# Fitting a Minibinder to the NUDIX Enzyme YjhB

The surface this binder covers is mostly loops, arranged around a few strands and offering a mixture of nonpolar side chains, charges and exposed backbone. It belongs to our target, the bacterial ADP-ribose pyrophosphatase YjhB. The binder has 68 residues in three helices.

Target sequence: MCTVANNNPSTTRPHSRVEPLNEPDNVLPGLSIDNLIFGLDHGQLKIMLVKHNVGPGKGKWALPGGFIKQNENLRDAAARLLEELTGVRDLYLEQLKTFGRVDRFPNERVVTIAYYALVSAENYTLVAGRNTSDAMWFDAKDLPELIYDHSEIVDHGLNFLRHKVCHEPIGFNLLPEKFTLLQLQELYEAILDVKLDKPNFRRKMMKMNLLAPCNEKQKGVPHRAANLYRFDSAAYERLTDKGFSFEF

Starting binder sequence: SERERREKYRLLRRILRMLFYYGDAIGVLELYERHKEYYKGDPEMLEAVEEAREVQEEEAERELRRRQ

Computed backbone of the complex, before any changes:
């Protein structure tokens, strides 16, 4: 007869036919999550890593990850693992890519679903939590050796992020509400890992008409105060409704 | 049934190994405590459990010294 939908897209919860989420033997075999968290810290792009304290990876650095419970939605698993391993909560995690090379995990067939986020690193204090001996931000250009295929995940995520920042205004949420053009330029240079010509960068950004001047200058700085700007999200919405493509 | 028990053992062995290789000492110990009887004759898994236990003992000792 009629099929009644028991699930709402906004409330995708474990259903009653499976064991409770918090039991260890309720792990979904063969699937894992790895979180690639990018942090901006004073003009440096950093990556969040944890240090394993048991097993073949003991003493080695890894992306914060682990296994999915059978009654657990994927994004919920990513968030749980991040908090358990590093103490970090309330990130907007997005699925990045699935990595499934047959030999990527030792002695077992494990496919991992990578998630990513981009945050201001200074807003988060890392506390080594469950099952880790340390949790730290590392410079993306000076990473330690990583376990399994985690360096491959990082390389993919860096390429993805660099492409995304050129086609979406994703970095503005990482700046203060009012910011200088130098702060904006340093954000782009950190993500893209290049030096940008200051006059050309300014010209390109101002031409897009997405920055609103605040008619204010920096305060409390030891150098000549620079003008402050804000991101005009209403202008961006209006321009995209008319077919504008952000292109840096 | 005996078949069901063997199948559960194979799954439990796989999960414990996965937890161990992902560095989840607490997960290894929790799984072991719930299912000790399944691991009784499995020296490889018992070795993983012993390593996980040693890590937890080291953490407990370190925490105790910090409070002194």
């Amino acid at each position: 007869m009629c099929t009644v939908a028991n699930n709402n897209p906004s409330t995708t919860r474990p259903h009653s036919r499976v064991e409770p989420l918090n039991e260890p033997d309720n792990v979904l075999p063969g699937l894992s999550i790895d979180n690639l968290i990018f942090g901006l810290d004073h003009g440096q792009l950093k990556i969040m890593l944890v240090k394993h304290n048991v097993g073949p990876g003991k003493g080695k650095w890894a992306l914060p990850g682990g296994f999915i419970k059978q009654n657990e939605n994927l994004r919920d698993a990513a968030a749980r693992l991040l908090e358990e391993l590093t103490g970090v909560r309330d990130l907007y995690l997005e699925q990045l890519k699935t990595f499934g090379r047959v030999d990527r995990f030792p002695n077992e067939r494990v496919v991992t679903i990578a998630y990513y986020a981009l945050v201001s690193a200074e807003n988060y204090t890392l506390v080594a939590g469950r099952n880790t001996s340390d949790a730290m931000w590392f410079d993306a250009k000076d990473l330690p050796e990583l376990i399994y295929d985690h360096s491959e995940i990082v390389d993919h995520g860096l390429n993805f992020l660099r492409h995304k920042v050129c086609h979406e205004p994703i970095g503005f949420n990482l700046l203060p509400e009012k910011f200088t053009l130098l702060q904006l330029q340093e954000l782009y240079e950190a993500i893209l890992d290049v030096k940008l010509d200051k006059p050309n960068f300014r010209r390109k950004m101002m031409k897009m008409n997405l920055l609103a001047p605040c008619n204010e200058k920096q305060k409390g700085v030891p150098h000549r105060a620079a003008n402050l700007y804000r991101f005009d999200s209403a202008a961006y919405e209006r321009l995209t409704d008319k077919g504008f493509s952000f292109e840096f | 049934s005996e078949r069901e028990r063997r199948e559960k053992y194979r799954l439990l062995r796989r999960i414990l190994r996965m937890l161990f290789y992902y560095g989840d000492a607490i997960g290894v110990l929790e799984l072991y405590e719930r299912h000790k009887e399944y691991y009784k004759g499995d020296p490889e898994m018992l070795e993983a459990v012993e390593e996980a236990r040693e890590v937890q003992e080291e953490e407990a000792e370190r925490e105790l010294r910090r409070r002194q």

Every structure and outcome here is a computed prediction, with no affinity measurement behind it. Each variant carries mutations in the binder and is compared with the parent, the best design so far, which is replaced only when a variant improves on it.

## 1. Positions 18 and 30

Q: Can you tell me whether mutating methionine 18 to arginine and glutamate 30 to aspartate improves affinity?

A: No, predicted affinity drops sharply. Arg18 forms a salt bridge with target Glu108 but loses methionine's contact with target Val110, while Asp30 gives up a salt bridge to target Arg130. A charge beside the target's nonpolar Pro29 and Phe67 may be costly, though either mutation could contribute.

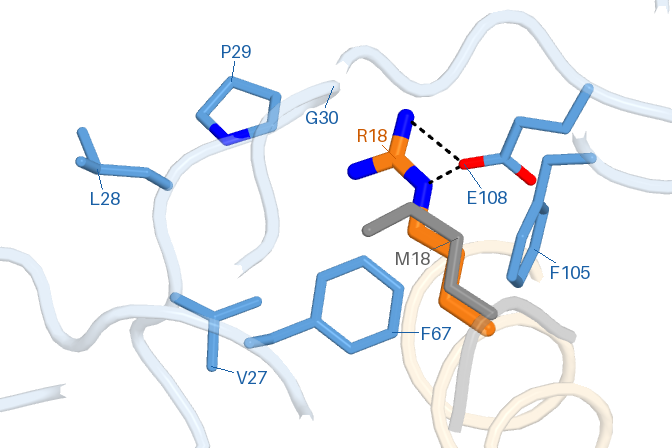
Methionine 18 (gray) to arginine (orange), with target residues including Pro29, Phe67 and Glu108 in blue. The close-ups each come from a single predicted structure, whose polar contacts are dashed; a bond that most other predictions lack is treated as absent in the text.

## 2. Positions 30 and 34

Q: Is binding lost with glutamate 30 to tyrosine and arginine 34 to glutamate?

A: No, it is predicted to be preserved. Salt bridges to target Arg130 and Glu23 disappear, and Tyr30 rests against target Pro20. Those bridges seem dispensable, which points to Arg18 as the previous variant's trouble.

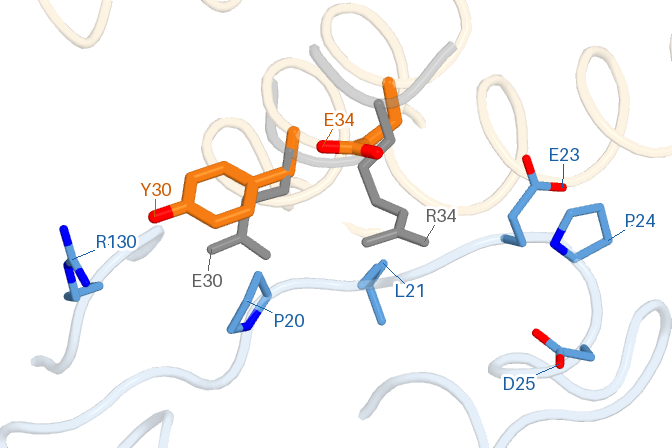
Glutamate 30 to tyrosine and arginine 34 to glutamate, with target Pro20, Glu23 and Arg130.

## 3. Positions 15 and 23

Q: How would you describe the impact of isoleucine 15 to histidine and glycine 23 to histidine?

A: Strongly negative, the prediction says. His15 adds a hydrogen bond to the backbone of target Asp25, and His23 presses against target His52, Val54, Gly55 and Gly57. Yet the first helix loses contacts with target Pro29 and Glu108. Perhaps a ring in place of the loop glycine crowds the binder out of position.

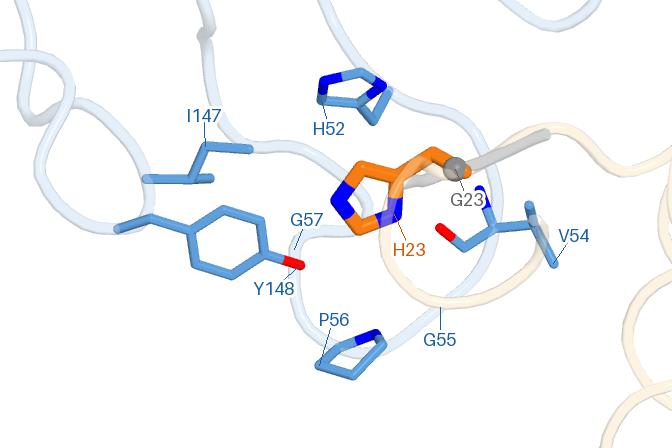
Glycine 23 to histidine, with target His52, Val54, Gly55 and Gly57.

## 4. Positions 15 and 21

Q: What are isoleucine 15 to glutamate and tyrosine 21 to glutamate likely to do to binding?

A: Likely nothing, as modelled. Glu15 still meets target Val27. Glu21 lies along target Pro56, Phe105 and Pro106 and, like tyrosine, hydrogen bonds to target Asn107, so the aromatic ring appears replaceable.

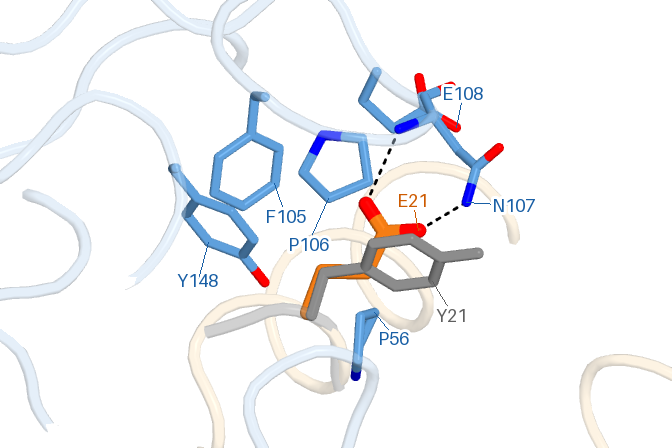
Tyrosine 21 to glutamate, with target Pro56, Phe105, Pro106 and Asn107.

## 5. Positions 52 and 55

Q: Is the variant with alanine 52 to serine and valine 55 to phenylalanine worse at binding than the parent?

A: No, it is predicted to be better, and it becomes the parent. On the third helix, Ser52 only grazes target Val54, as alanine did, while Phe55 takes over valine's contacts with target Asn53 and Val54. The larger ring plausibly covers that loop more fully, although the two mutations are not tested apart.

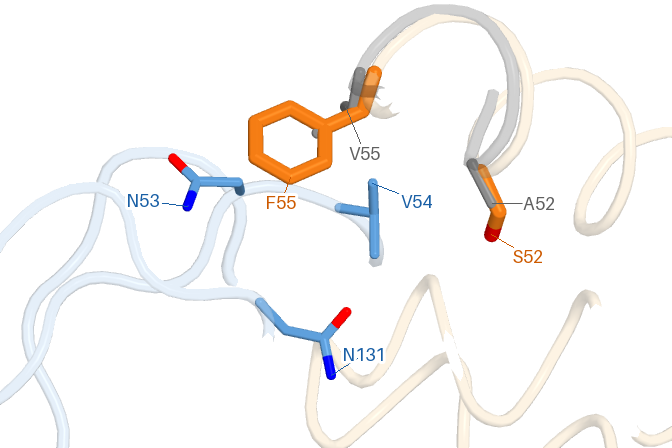
Valine 55 to phenylalanine and alanine 52 to serine, with target Asn53, Val54 and Asn131.

## 6. Positions 18 and 34

Q: Do methionine 18 to asparagine and arginine 34 to lysine improve affinity?

A: No, computed affinity is steady, so the parent stays. Asn18 keeps touching target Phe67 but trades methionine's other contacts for a hydrogen bond to the backbone of target Gly30. Lys34 pairs with target Asp25 as well as Glu23. The polar gains may offset the lost packing.

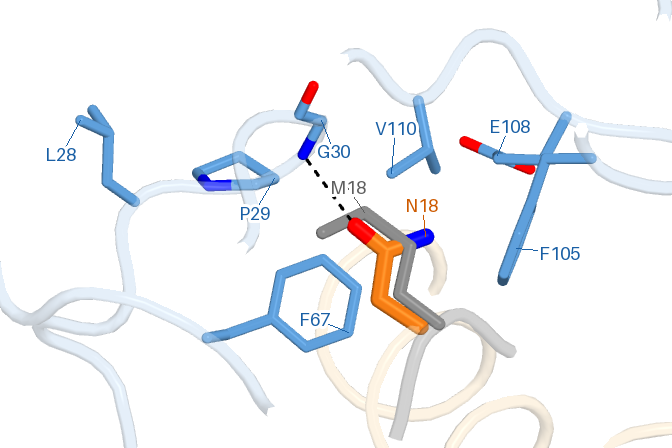
Methionine 18 to asparagine, with target Pro29, Gly30 and Phe67.

## 7. Positions 14 and 17

Q: Does binding suffer with arginine 14 to phenylalanine and arginine 17 to glutamate?

A: Yes, predicted binding declines. Both arginines form salt bridges with target Glu108, and Arg14 also hydrogen bonds to the backbone of target Arg109. Phe14 offers only packing, and Glu17 brings a like charge close to that target glutamate. Lost charge complementarity is the likely reason.

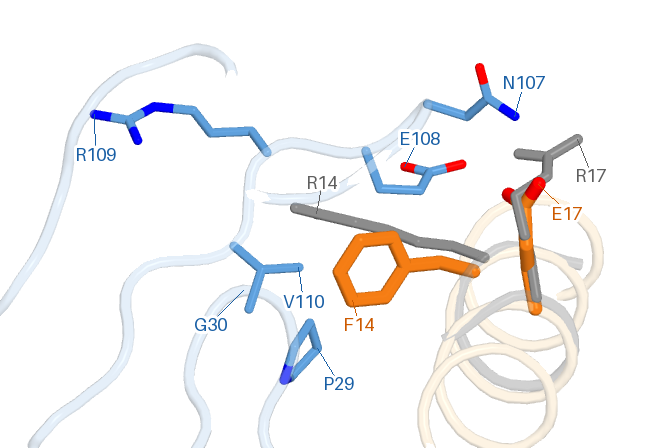
Arginine 14 to phenylalanine and arginine 17 to glutamate, with target Pro29, Glu108 and Arg109.

## 8. Positions 18 and 34

Q: What impact would you expect from methionine 18 to lysine and arginine 34 to methionine?

A: A negative one, by prediction. Lys18 reaches target Phe67, Glu108 and Val110 but not Pro29, and Met34 loses the bridge to target Glu23. Since variant 2 sheds that bridge harmlessly, suspicion again falls on a positive charge at binder position 18.

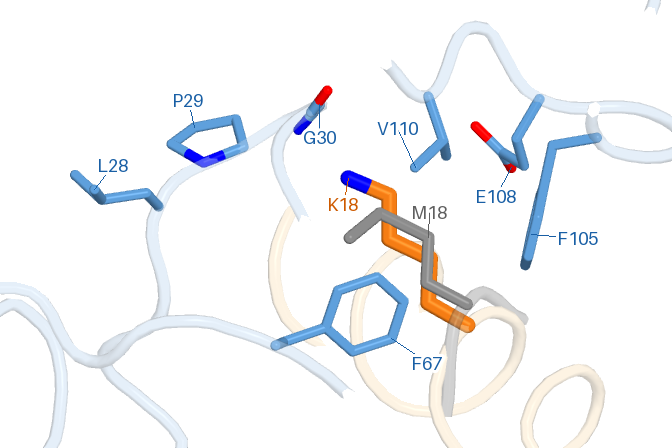
Methionine 18 to lysine, with target Pro29, Phe67, Glu108 and Val110.

## 9. Positions 20 and 25

Q: What are phenylalanine 20 to tyrosine and alanine 25 to lysine likely to do to binding?

A: They are expected to diminish it. Tyr20 still covers target Val54, Gly55 and Pro56, and Lys25 keeps alanine's contacts while adding a hydrogen bond to the backbone of target Arg130. The contacts do not explain this decline.

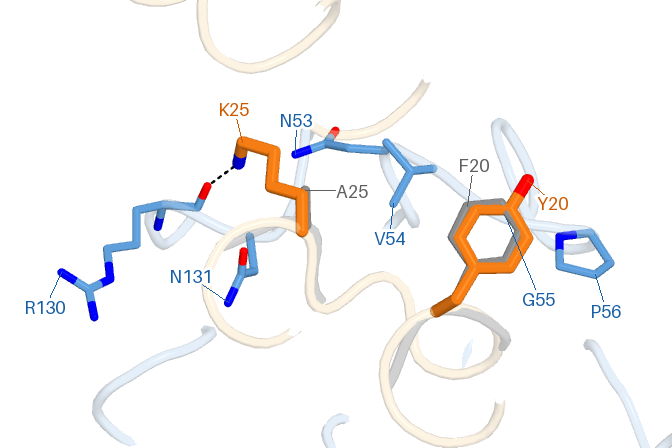
Phenylalanine 20 to tyrosine and alanine 25 to lysine, with target Val54, Pro56 and Arg130.

## 10. Positions 20 and 25

Q: Is the variant with phenylalanine 20 to leucine and alanine 25 to leucine worse than the parent?

A: Yes, far worse in predicted binding. Leu20 scarcely reaches the target stretch from Val54 to Pro56, and binder Glu51 loses its hydrogen bond to target Gly55. Leu25 adds packing against target Asn131. Losing the ring probably hurts, though bulk at position 25, shared with the previous variant, may also matter.

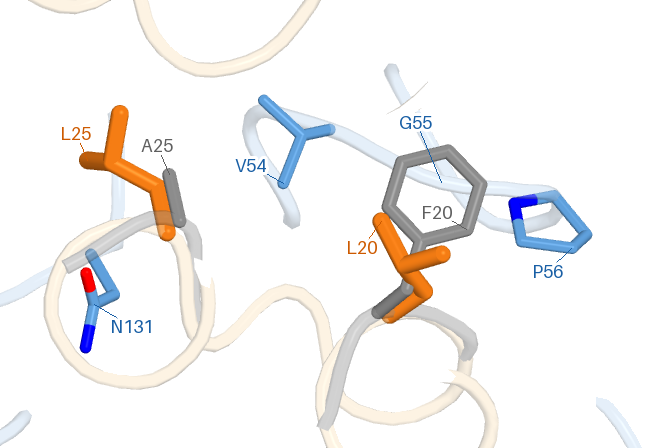
Phenylalanine 20 and alanine 25 each to leucine, with target Val54, Gly55, Pro56 and Asn131.

## 11. Positions 21 and 24

Q: Would you say tyrosine 21 to methionine and aspartate 24 to histidine improve affinity?

A: No, modelled affinity drops. Met21 keeps much of tyrosine's packing but not its hydrogen bond to target Asn107. His24 bonds to the backbone of target Gly65, giving up a salt bridge to target Arg130 and a hydrogen bond to target Asn131. Polar losses at either position could be responsible.

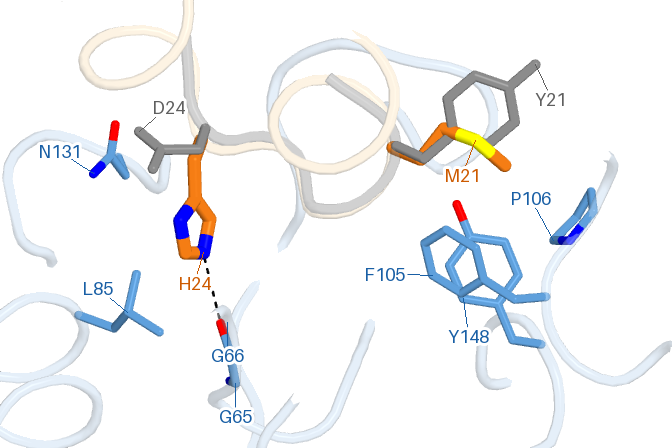
Tyrosine 21 to methionine and aspartate 24 to histidine, with target Gly65, Phe105 and Asn131.

## 12. Positions 18 and 59

Q: Is binding lost with methionine 18 to asparagine and glutamate 59 to methionine?

A: No, a gain is predicted, and this variant becomes the parent. Asn18 again bonds to the backbone of target Gly30. Met59 brushes the loop around target Arg130, where glutamate made no lasting contact. Nearby, binder Phe55 now reaches target Asn131, and binder Gln56 hydrogen bonds to the backbone of target Arg130. Because Asn18 brings no net gain in variant 6, a better seated third helix may be the difference.

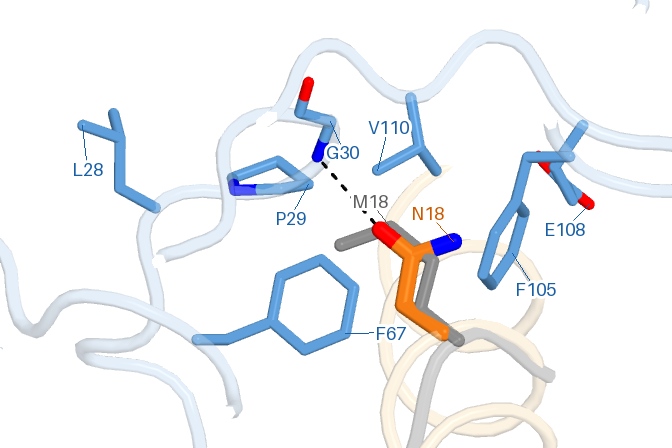
Methionine 18 to asparagine, with target Gly30, Phe67 and Val110.

## 13. Positions 34 and 58

Q: How would you describe the impact of arginine 34 to lysine and glutamate 58 to arginine?

A: Negligible, as computed. Lys34 loses arginine's contact with target Pro24, and Arg58 approaches the like charge of target Lys58, where glutamate had no stable partner. Both positions may be peripheral enough for water to soften such changes.

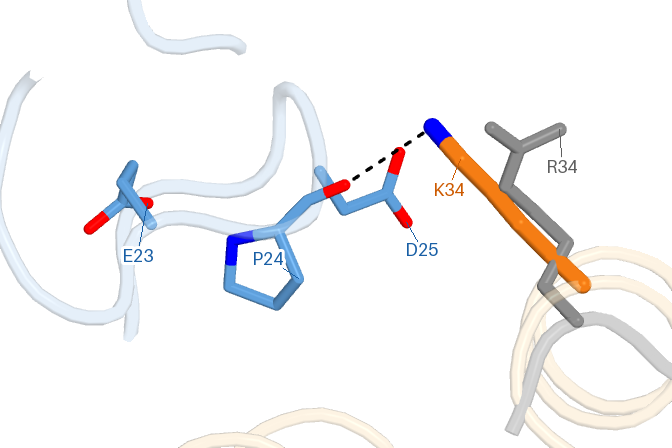
Arginine 34 to lysine, with target Glu23, Pro24 and Asp25.

## 14. Positions 34 and 51

Q: What should arginine 34 to leucine and glutamate 51 to aspartate do to binding?

A: Likely nothing, according to the prediction. Leu34 keeps the contact with target Pro24. The shorter Asp51 withdraws from target Val54 and loses the hydrogen bond to target Gly55, suggesting that this bond contributes little.

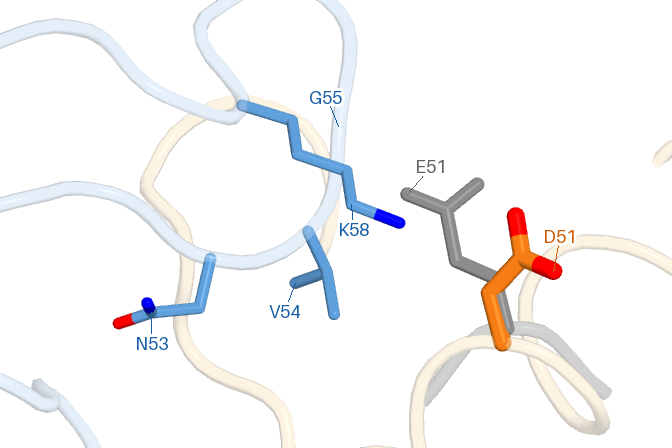
Glutamate 51 to aspartate, with target Val54 and Gly55.

## 15. Positions 18 and 55

Q: Does the variant with asparagine 18 to methionine and phenylalanine 55 to glutamine bind worse than the parent?

A: Yes, it is predicted to be worse. Met18 recovers its broad packing at the price of the bond to target Gly30. Gln55 touches target Asn53 and Val54 but misses Asn131 and Thr132, which the ring also reaches. Together with variant 5, this suggests that Phe55 is valuable, without isolating it.

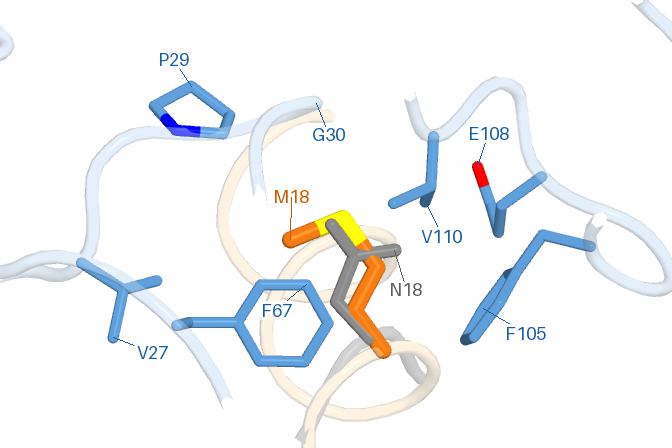
Asparagine 18 to methionine, with target Pro29, Gly30, Phe67 and Val110.

## 16. Positions 22 and 26

Q: Can anyone tell me whether tyrosine 22 to phenylalanine and isoleucine 26 to arginine improve affinity?

A: No, predicted affinity falls. Phe22 stays against target Gly65, Gly66, Phe67 and Phe105, but without a hydroxyl it loses the hydrogen bonds to target Ser32 and Asp34. Arg26 places a positive charge beside target Arg130. Either the missing bonds or the repulsion could account for the fall.

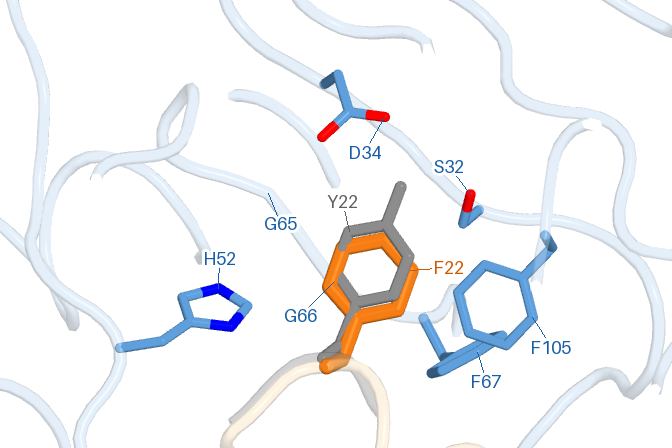
Tyrosine 22 to phenylalanine, with target Ser32, Asp34 and Phe67.

## 17. Positions 15 and 21

Q: Is binding lost with isoleucine 15 to leucine and tyrosine 21 to arginine?

A: No, modelled binding holds. Leu15 keeps the contacts with target Val27 and Pro29. Arg21 preserves tyrosine's packing and hydrogen bonds to the backbone of target Pro106 instead of to Asn107. As in variant 4, a long side chain with a polar tip seems sufficient.

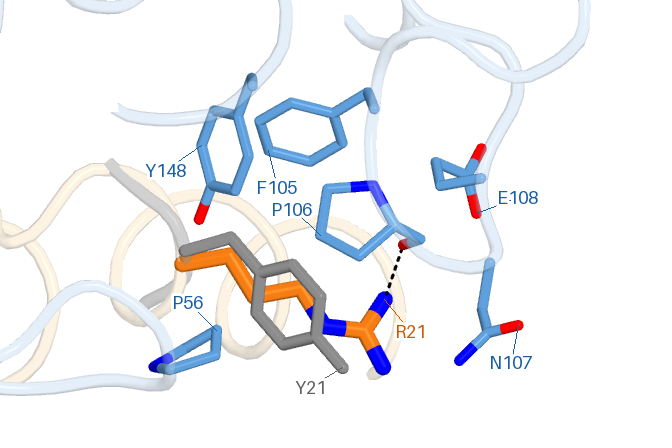
Tyrosine 21 to arginine, with target Pro56, Phe105, Pro106 and Asn107.

## What the target wants from a binder

The best design is variant 12, predicted to bind far better than the start. It carries methionine 18 to asparagine, alanine 52 to serine, valine 55 to phenylalanine and glutamate 59 to methionine.

Final binder sequence: SERERREKYRLLRRILRNLFYYGDAIGVLELYERHKEYYKGDPEMLEAVEESREFQEEMAERELRRRQ

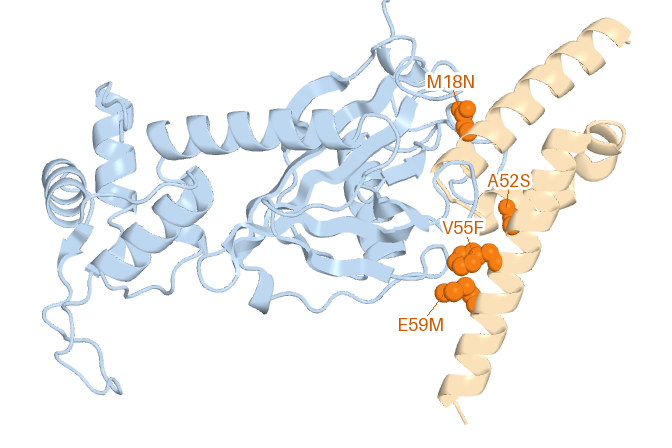
The final complex, with the target in pale blue, the binder in pale orange and side chains that differ from the start as orange spheres.

Because the mutations come in pairs, lessons about single positions are inferences. On the binder's first helix, the predictions favor arginines at 14 and 17 facing target Glu108, phenylalanine at 20 over target Val54 to Pro56, and tyrosine at 22 bonding to target Ser32 and Asp34. Binder position 18 does best uncharged, as asparagine or methionine, while 21 accepts varied side chains that both pack and hydrogen bond.

Farther along the binder, the predictions favor keeping Asp24, a small Ala25 and a nonpolar Ile26 beside target Asn131. They also favor Phe55 spanning the target's Val54 and Asn131 loops, accompanied by Ser52 and Met59. Binder positions 15, 30, 34, 51 and 58 each tolerate some substitution.

The changes to avoid, by these predictions, are positive charge at binder positions 18 or 26, negative charge at 17, bulk at 23 or 25, and loss of the rings at 20 and 55 or the hydroxyl at 22.